# Nanobody substitutions at a mixed helix and loop site on a DUF5615 protein

This site on a DUF5615 domain-containing protein from bacteria posed a problem of mixed chemistry. It spanned helices and loops in which nonpolar side chains, exposed backbone and charged residues lay close together. A binder had to cover such a surface without stranding polar groups away from water. The binder examined was a 118-residue nanobody (VHH).

Target sequence: MKLLLDTCVWGGTRTPLVAAGYDVVWAGDWEADPGDEQILAMAYSESRILVTLDKDFGELAIVRGFPHCGIVRLVNLSSRQQASICLAVLKRYGEELQAGAIVTTELNRVRIRPAEEEPFN

Starting nanobody: QVQLVESGGGLVQAGGSLRLSCAASGSISSSYFMGWYRQAPGKQRDFLAVIASSGSALYADSVKGRFTISRDNAKNTAYLQMNSLKVEDTAVYYCAAIRVGYPRPSYWGQGTQVTVSS

Predicted structure:
Amino acid sequence: MKLLLDTCVWGGTRTPLVAAGYDVVWAGDWEADPGDEQILAMAYSESRILVTLDKDFGELAIVRGFPHCGIVRLVNLSSRQQASICLAVLKRYGEELQAGAIVTTELNRVRIRPAEEEPFN
Amino acid sequence: QVQLVESGGGLVQAGGSLRLSCAASGSISSSYFMGWYRQAPGKQRDFLAVIASSGSALYADSVKGRFTISRDNAKNTAYLQMNSLKVEDTAVYYCAAIRVGYPRPSYWGQGTQVTVSS
Repeated sequence: MKLLLDTCVWGGTRTPLVAAGYDVVWAGDWEADPGDEQILAMAYSESRILVTLDKDFGELAIVRGFPHCGIVRLVNLSSRQQASICLAVLKRYGEELQAGAIVTTELNRVRIRPAEEEPFN
Repeated sequence: QVQLVESGGGLVQAGGSLRLSCAASGSISSSYFMGWYRQAPGKQRDFLAVIASSGSALYADSVKGRFTISRDNAKNTAYLQMNSLKVEDTAVYYCAAIRVGYPRPSYWGQGTQVTVSS
């Protein structure tokens, strides 16, 4: 399973995710922040689940309806909690995320927006 | 039901330009993004660009700055202007329609071949 961590996600989150066998790219390694639209396009282009703290990806994906390969939004978590909660979400909801779901999670609360899919075309 | 027909493919020299068109049948106005993908022999189909009816667009990093997607809503047609073409741009190019709010294309065209010679 392939992940893109956006710039605001704690960089240390990468270590336990890689140890769990995920293919991880962290936008914080990049020379410049390309902005939310480009990050979404890069995640989609590489079939990566996008992990973010930022509600602005909800606007792009839900309100403006741009395509994506799944989004995990981490809310009100400490840096170390980002890693453990992200692992738990990926383990539990990995299939839904790969189908294009959006999962918003806090320490003790998870909200899932399932992917919409057209009947066979 | 939506059908997509690509045109404008062909043979072009490296450094040249080519413009692809995708004509959509049926009602594909504000309900759909129109998009372009390509597939080189032996490779997976790659995302290139999508455009909303508003004109808002996203591009894959590999083509940003060289390719421009545009859309004529009155004609139900999308275009891909490809500049500074390279041999590695050789592929079958596919038009797609993606329903707003959905993660994957609902409809695909048949594809048009683009061949870039050195």

All structures and binding outcomes described here came from computation, and none was measured. Residues were numbered sequentially along each chain, not by an antibody scheme. A script chose the substitutions, all of them in the binder. Each mutant was compared with the parent sequence, meaning the best design up to that point, and replaced it only if predicted to bind better.

## The CDR2 and CDR3 loops

The first mutant carried Leu58Gly/Gly101Pro, in CDR2 and CDR3 respectively. The starting nanobody could not be placed reliably on the target, so neither original residue had assignable contacts. Predicted engagement of the target by this variant waned. It also lacked a dependable binding mode, leaving no structural explanation.

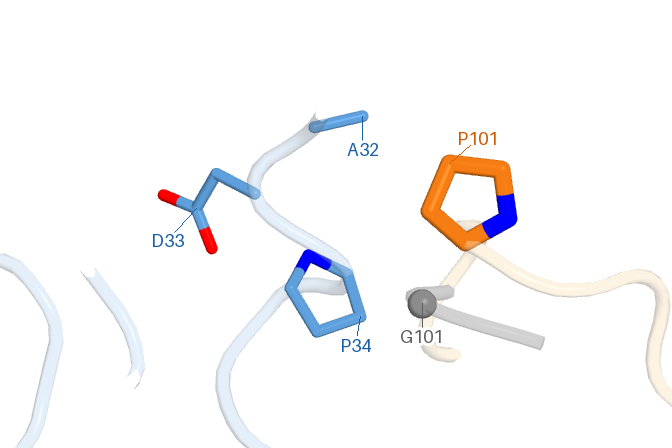
Gly101Pro near target Ala32, Asp33 and Pro34, with the earlier binder overlaid on the new pose; in close-ups the old side chain is gray, the new one orange and target residues blue. Each close-up shows one of several predicted models, with close polar atoms joined by dashes; only those that persist from model to model count as bonds in the text.

Arg99Ser exchanged a long, positively charged CDR3 side chain, likewise without defined partners, for a short neutral one. The binder's modelled hold on the target was weaker. Its position remained uncertain, although losing a positive charge could plausibly be costly against an acidic surface.

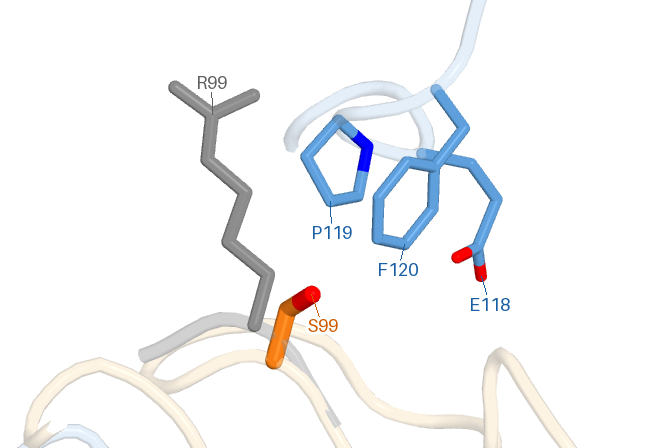
Arg99Ser with target Glu118, Pro119 and Phe120.

Val100Pro/Tyr102Phe altered two more CDR3 residues whose contacts were unknown. In the presence of this pair, predicted binding appeared enhanced, and the mutant became the parent sequence. A defined complex emerged, with Pro100 grazing target Gly65 and Phe102 lying along target Glu116, Glu117 and Glu118. Proline may have stiffened the loop while the phenyl ring covered the nonpolar parts of the glutamates, but the two effects could not be separated.

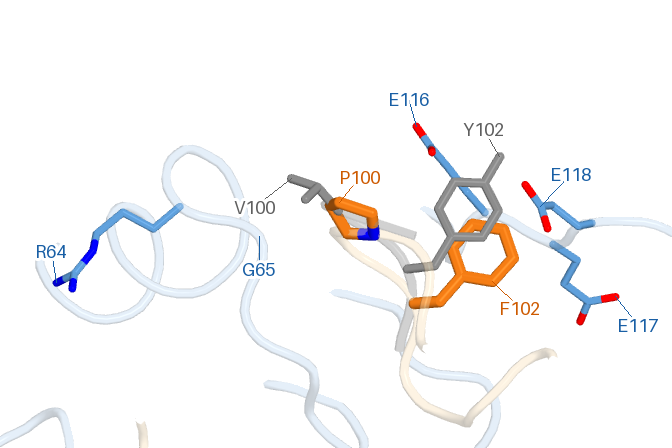
Val100Pro/Tyr102Phe with target Arg64, Gly65 and Glu116 to Glu118.

## The surface around target Phe66

Leu58Gly/Gly101Pro was next applied to the new parent. Here Leu58 rested against target Glu37, Ala41 and Phe66, and Gly101 formed a main-chain hydrogen bond with the backbone of target Gly65. The pair was computed to hurt binding severely, and the defined binding mode disappeared. It removed a nonpolar side chain and, because proline has no amide hydrogen, a backbone donor; either loss could have mattered.

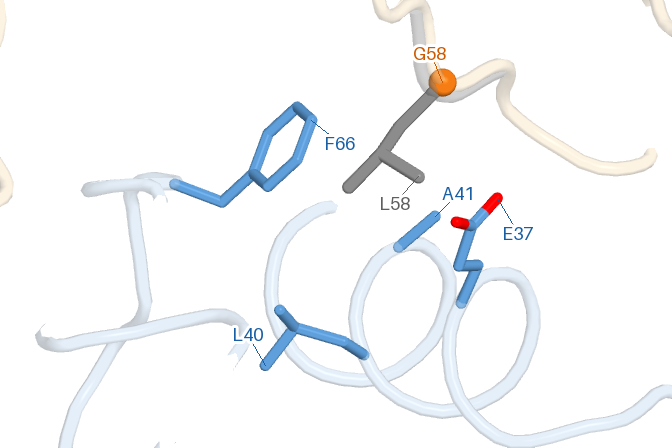
Leu58Gly, overlaid on the parent's pose, with target Glu37, Leu40, Ala41 and Phe66.

Leu58Gly/Tyr107Lys combined the same CDR2 truncation with replacement of a CDR3 tyrosine that just reached target Glu118. Predicted engagement fell sharply, and no reliable complex was obtained. Although lysine might have complemented the glutamate, any such benefit was evidently insufficient, and the loss could not be assigned to either substitution.

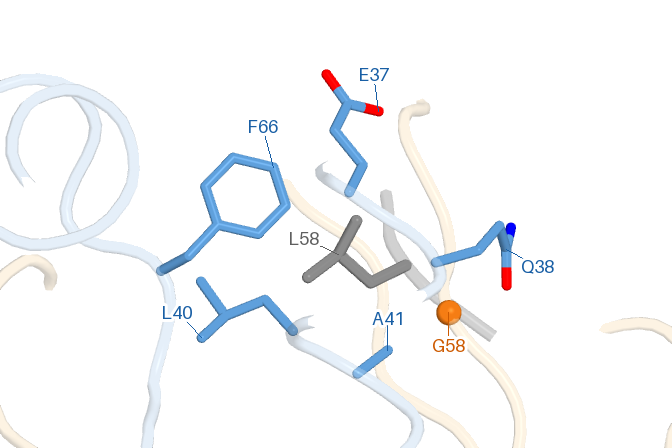
Leu58Gly with target Glu37, Gln38, Leu40, Ala41 and Phe66.

Phe33Tyr/Pro105Tyr changed a CDR1 ring that covered target Gly65, Phe66 and Pro67, together with a CDR3 proline that brushed target Tyr44. The variant's hold on the target was predicted to be much weaker, with no trustworthy placement. The added hydroxyl at position 33 may have lacked room or a polar partner, or the loop may have depended on Pro105 for its shape.

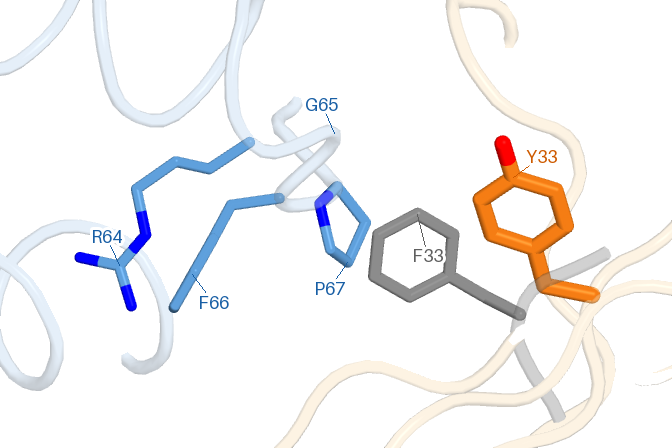
Phe33Tyr with target Arg64, Gly65, Phe66 and Pro67.

Leu58Ile/Tyr59Phe made two conservative CDR2 changes. Leu58 touched target Glu37, Ala41 and Phe66, while the backbone of Tyr59 was hydrogen-bonded to target Gln38. Modelled binding appeared diminished. Phe59 kept that bond, which did not require the hydroxyl, and Ile58 retained Ala41 and Phe66 but not Glu37. Binder Asp61 also lost contact with target Met42, suggesting a looser fit along this helix.

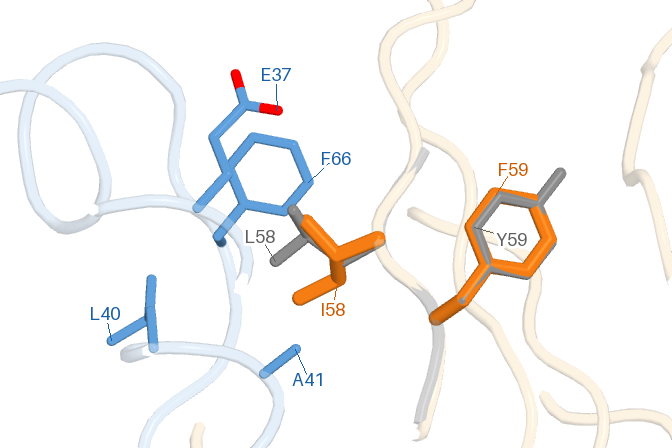
Leu58Ile/Tyr59Phe with target Glu37, Leu40, Ala41 and Phe66.

Phe33Tyr/Arg99Val again added a hydroxyl to the ring over target Gly65 to Pro67, and removed an arginine that formed a salt bridge with target Glu118. The combination hurt predicted binding badly and left the binder without a settled orientation. Valine cannot pair with a carboxylate, so the lost salt bridge was a plausible cause, consistent with Arg99Ser. Tyr33, however, had now appeared in two unfavorable mutants.

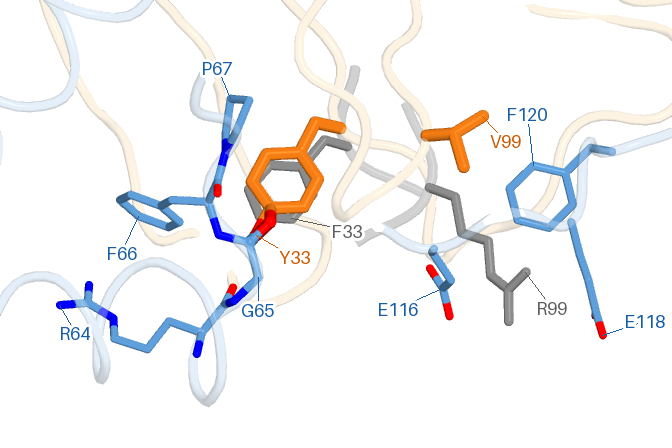
Phe33Tyr/Arg99Val with target Arg64 to Pro67, Glu116, Glu118 and Phe120.

Phe33Ala/Gly101Pro removed the ring from that same patch and replaced the glycine bonded to the backbone of target Gly65. Predicted engagement intensified greatly, and this mutant became the parent sequence. Ala33 contacted only Gly65, while Pro101 gave up the hydrogen bond and lay against target Ile62 and Arg113. Binder Tyr37 gained contact with target Tyr44, and binder Ala52 with target Arg64 and Phe66. Binder Phe47, Tyr59 and Asp61 lost their interactions with target Ser45, Gln38 and Met42, respectively.

A smaller residue at position 33 may have let the binder reseat with proline against a nonpolar surface. Neither substitution was tested alone, but the result showed that Pro101, previously paired with Gly58, was not inherently unfavorable.

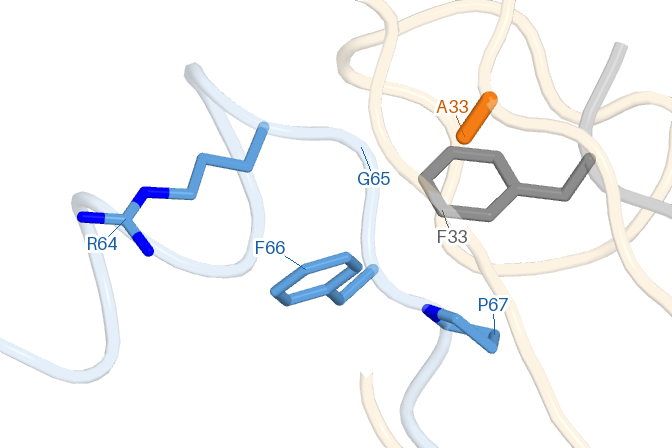
Phe33Ala with target Arg64, Gly65, Phe66 and Pro67.

## CDR3 near target Tyr44 and CDR2 along the helix

Pro105Met/Ser106Gly replaced the proline at the edge of target Tyr44 and a serine with no consistent partner in this parent. The binder's computed hold was far weaker, and its placement became uncertain. Such sparse contacts did not explain the loss. Both substitutions increase backbone freedom, however, and may have disordered CDR3.

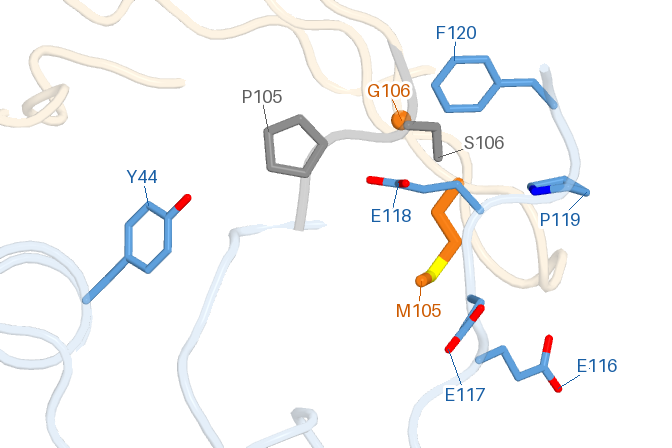
Pro105Met/Ser106Gly, overlaid on the parent's pose, with target Tyr44 and Glu116 to Phe120.

Leu58Gly was then tested alone, removing the side chain that still lay against target Glu37, Ala41 and Phe66. In its presence, predicted binding appeared enhanced, and the substitution was carried forward. Gly58 only skimmed those residues and Gln38. Binder Phe47, however, gained contacts with target Ala41 and Ser45, and binder Ser56 formed a hydrogen bond to target Glu37. Binder Lys64 lost its hydrogen bond to target Gln38, and binder Ile98 and Pro101 parted from target Pro67 and Arg113, respectively.

Removing the leucine probably let its neighbors approach the helix. The benefit seemed to depend on context: the Gly58/Pro101 combination had been unfavorable in an earlier parent that differed only in retaining Phe33.

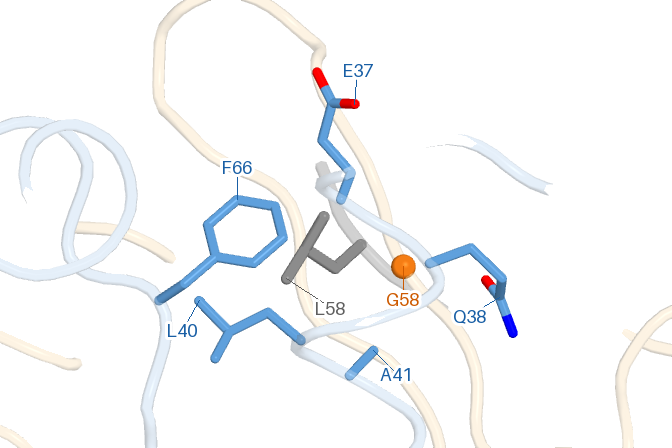
Leu58Gly with target Glu37, Gln38, Leu40, Ala41 and Phe66.

## CDR3 against the target backbone

Pro100Tyr/Pro103Val replaced two CDR3 prolines. Pro100 sat against target Val63 and Gly65, while Pro103 touched target His68 and Gly100 and shared a backbone hydrogen bond with His68. The pair was predicted to hurt binding greatly, and no credible complex remained. Valine could in principle make the same bond, so altered loop geometry or crowding by tyrosine seemed more likely causes.

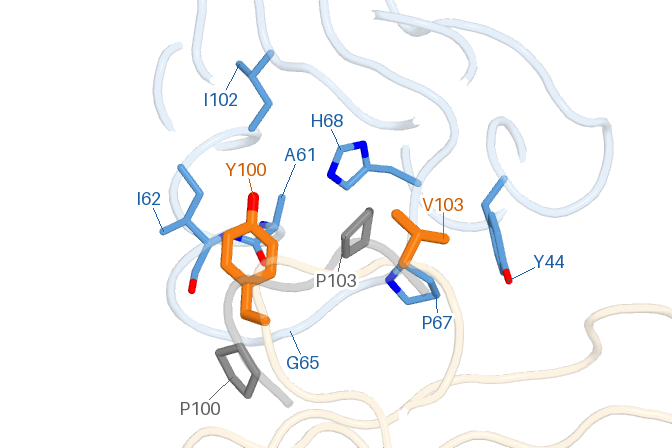
Pro100Tyr/Pro103Val, overlaid on the parent's pose, with target Tyr44, Ala61, Ile62, Gly65, Pro67 and His68.

Pro100Phe/Pro105Ile placed larger hydrophobic residues where prolines met target Val63 and Gly65 and, marginally, Tyr44. Modelled engagement waned steeply, and the binder could not be positioned with confidence. Added nonpolar bulk apparently did not compensate for two compact, conformationally restricted residues, although their separate roles were unresolved.

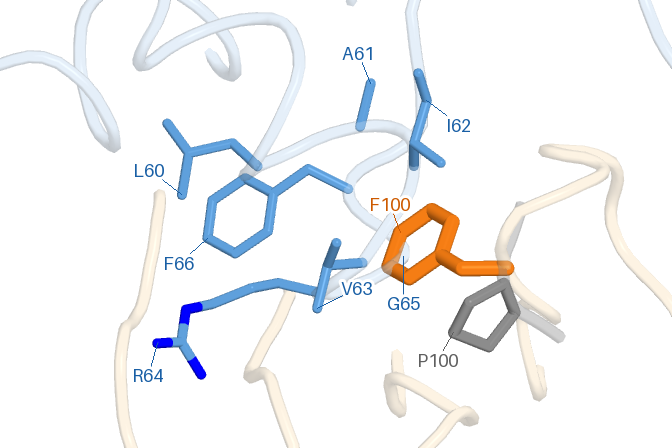
Pro100Phe, overlaid on the parent's pose, with target Leu60 to Phe66.

Tyr59Arg/Pro101Asn changed the tyrosine whose backbone was, in this parent, again bonded to target Gln38, and the proline resting on target Ile62. The variant's predicted hold was much weaker. The binder shifted, leaving Arg59 in slight contact with target Phe66 and Asn101 without a stable partner. Binder Lys64, Pro100 and Arg104 lost their interactions with target Gln38, Gly65 and Gln98, respectively. A polar amide may have suited the Ile62 surface poorly, but the arginine could also have driven the movement.

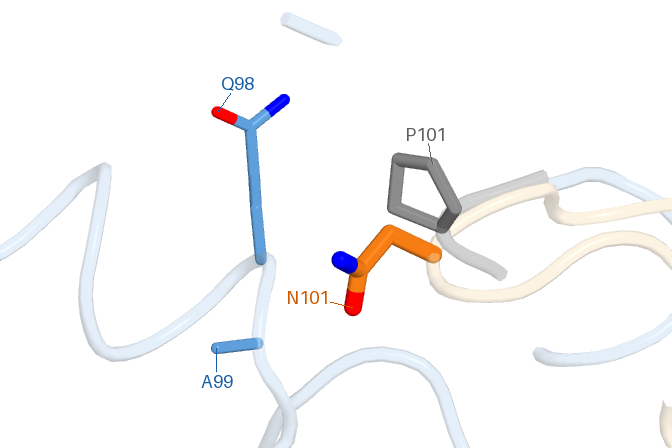
Pro101Asn near target Gln98 and Ala99, with the earlier binder overlaid on the new pose.

## Neighboring contacts in CDR2 and CDR3

Ser54Tyr/Gly58Ala enlarged two CDR2 residues that made only glancing contacts, Ser54 with target Arg64 and Gly58 with target Glu37, Gln38, Ala41 and Phe66. Computed binding appeared greatly diminished. The binder moved, and neither new residue kept a consistent contact. Binder Ser56, Asp61 and Arg104 also separated from target Glu37, Met42 and Gln98, respectively. The tyrosine ring, or even the added methyl group, may have obstructed close approach.

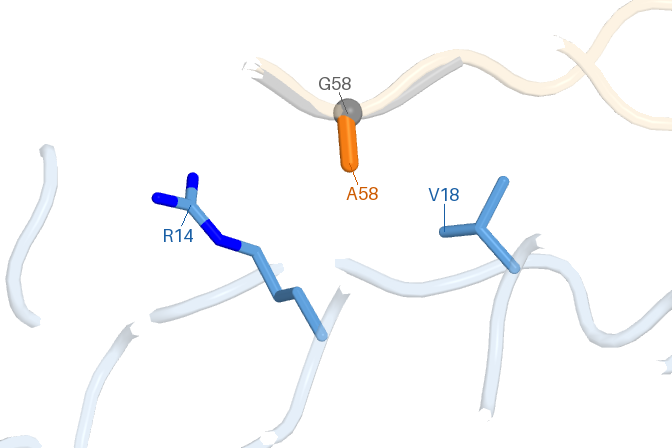
Gly58Ala near target Arg14 and Val18, with the earlier binder overlaid on the new pose.

Phe102Tyr/Pro103Ser restored the original tyrosine beside target Glu116 to Glu118 and replaced the proline adjoining target His68 and Gly100. These changes hurt predicted binding severely, yielding no well-defined complex. Serine may have relaxed the turn that presented the backbone to His68, and an effect of the tyrosine hydroxyl could not be excluded.

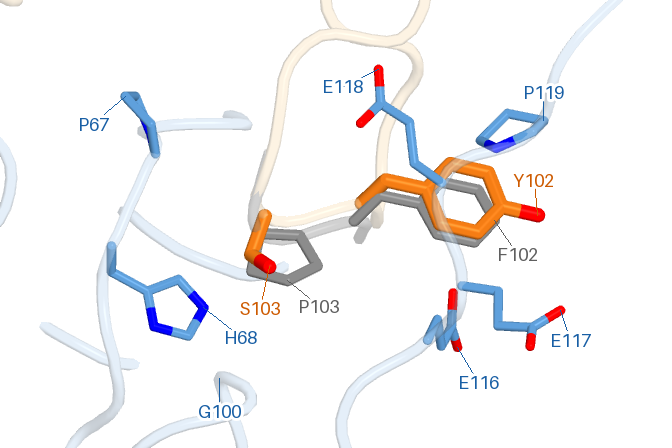
Phe102Tyr/Pro103Ser with target Pro67, His68, Gly100 and Glu116 to Pro119.

Gly58Leu/Arg104Trp returned leucine to the position skimming the target helix and replaced an arginine hydrogen-bonded to the backbone of target Gln98 and Ala99. Predicted engagement dropped drastically, with no reliable orientation. Leu58 had supported a defined complex in the preceding parent, which pointed to Trp104 as the larger problem. An indole probably could not reproduce the reach and multiple hydrogen-bond donors of arginine.

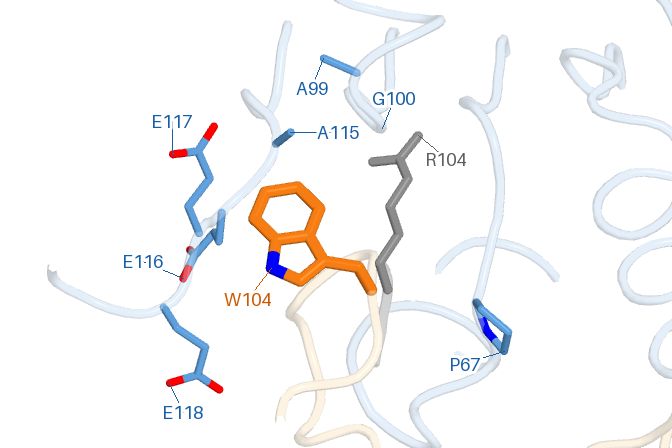
Arg104Trp, overlaid on the parent's pose, with target Pro67, Ala99, Gly100 and Ala115 to Glu118.

Val50Leu added one carbon to a CDR2 side chain nestled against target Phe66 and Pro67. The binder's modelled hold was far weaker, and its binding mode was no longer defined. This single substitution preserved hydrophobicity, so the result implicated shape: the longer, differently branched leucine probably did not fit the available space.

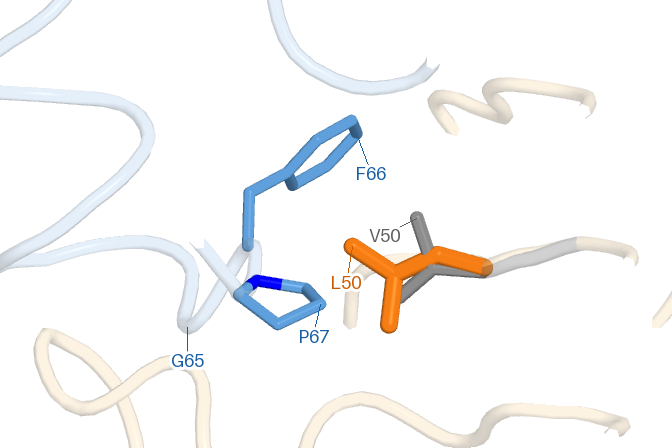
Val50Leu, overlaid on the parent's pose, with target Gly65, Phe66 and Pro67.

Ser56His/Pro103Phe introduced aromatic rings in place of the serine hydrogen-bonded to target Glu37 and the proline bonded through its backbone to target His68. Predicted binding appeared sharply diminished, and no dependable complex formed. Either ring could have disrupted a short-range polar contact. Valine, serine and phenylalanine at position 103 had all accompanied large losses, suggesting a need for proline, though each came with a second substitution.

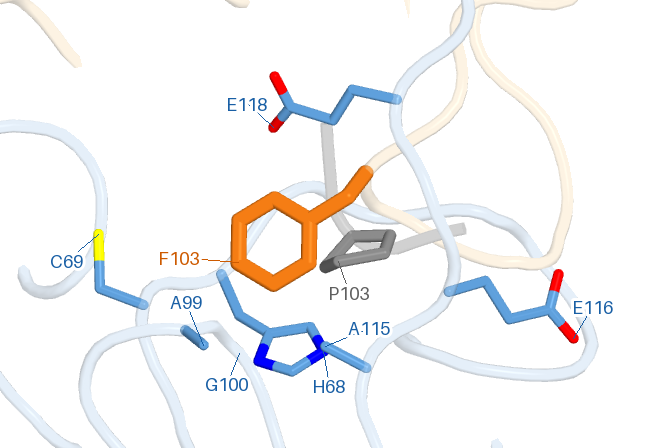
Pro103Phe with target His68, Cys69, Ala99, Gly100, Ala115, Glu116 and Glu118.

## The complete interface

The best design carried Phe33Ala/Leu58Gly/Val100Pro/Gly101Pro/Tyr102Phe. It was predicted to bind far better than the starting nanobody, with a confidently modelled interface.

Final nanobody: QVQLVESGGGLVQAGGSLRLSCAASGSISSSYAMGWYRQAPGKQRDFLAVIASSGSAGYADSVKGRFTISRDNAKNTAYLQMNSLKVEDTAVYYCAAIRPPFPRPSYWGQGTQVTVSS

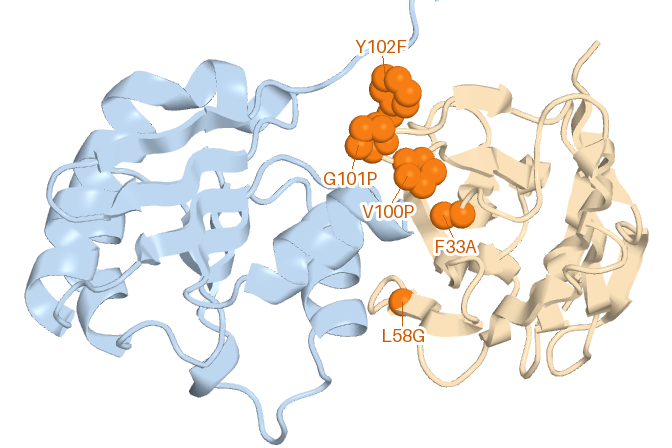
The final complex, with the target in pale blue, the binder in pale orange and side chains that differ from the start as orange spheres.

The predictions favored compact residues around the target's Arg64 to Pro67 segment and the helix bearing Glu37. Binder Ala33, Val50, Ala52 and Ile98 covered the former, while Gly58 and hydrogen-bonding Ser56 faced the latter. Binder Tyr37 and Phe47 supplied aromatic contacts at target Tyr44, and Tyr59, Asp61 and Lys64 extended the interface to target Gln38 and Met42.

In CDR3, the predictions favored prolines at positions 100, 101 and 103, against target Val63 and Gly65, Ile62, and His68, respectively, with Pro105 retained. Binder Phe102 lay along the target's three consecutive glutamates, and Arg99 and Ser106 bonded to Glu118. Binder Arg104 donated hydrogen bonds to the backbone of target Gln98 and Ala99.

The models disfavored extra bulk at binder positions 50 and 58 in the final arrangement, as well as mutants that lost a CDR3 proline or either of these arginines. Most of that evidence came from paired substitutions, and only Val50 and Gly58 were isolated within a defined complex. Overall, the predictions favored close fit, a constrained CDR3 and well-placed polar groups over larger hydrophobic side chains.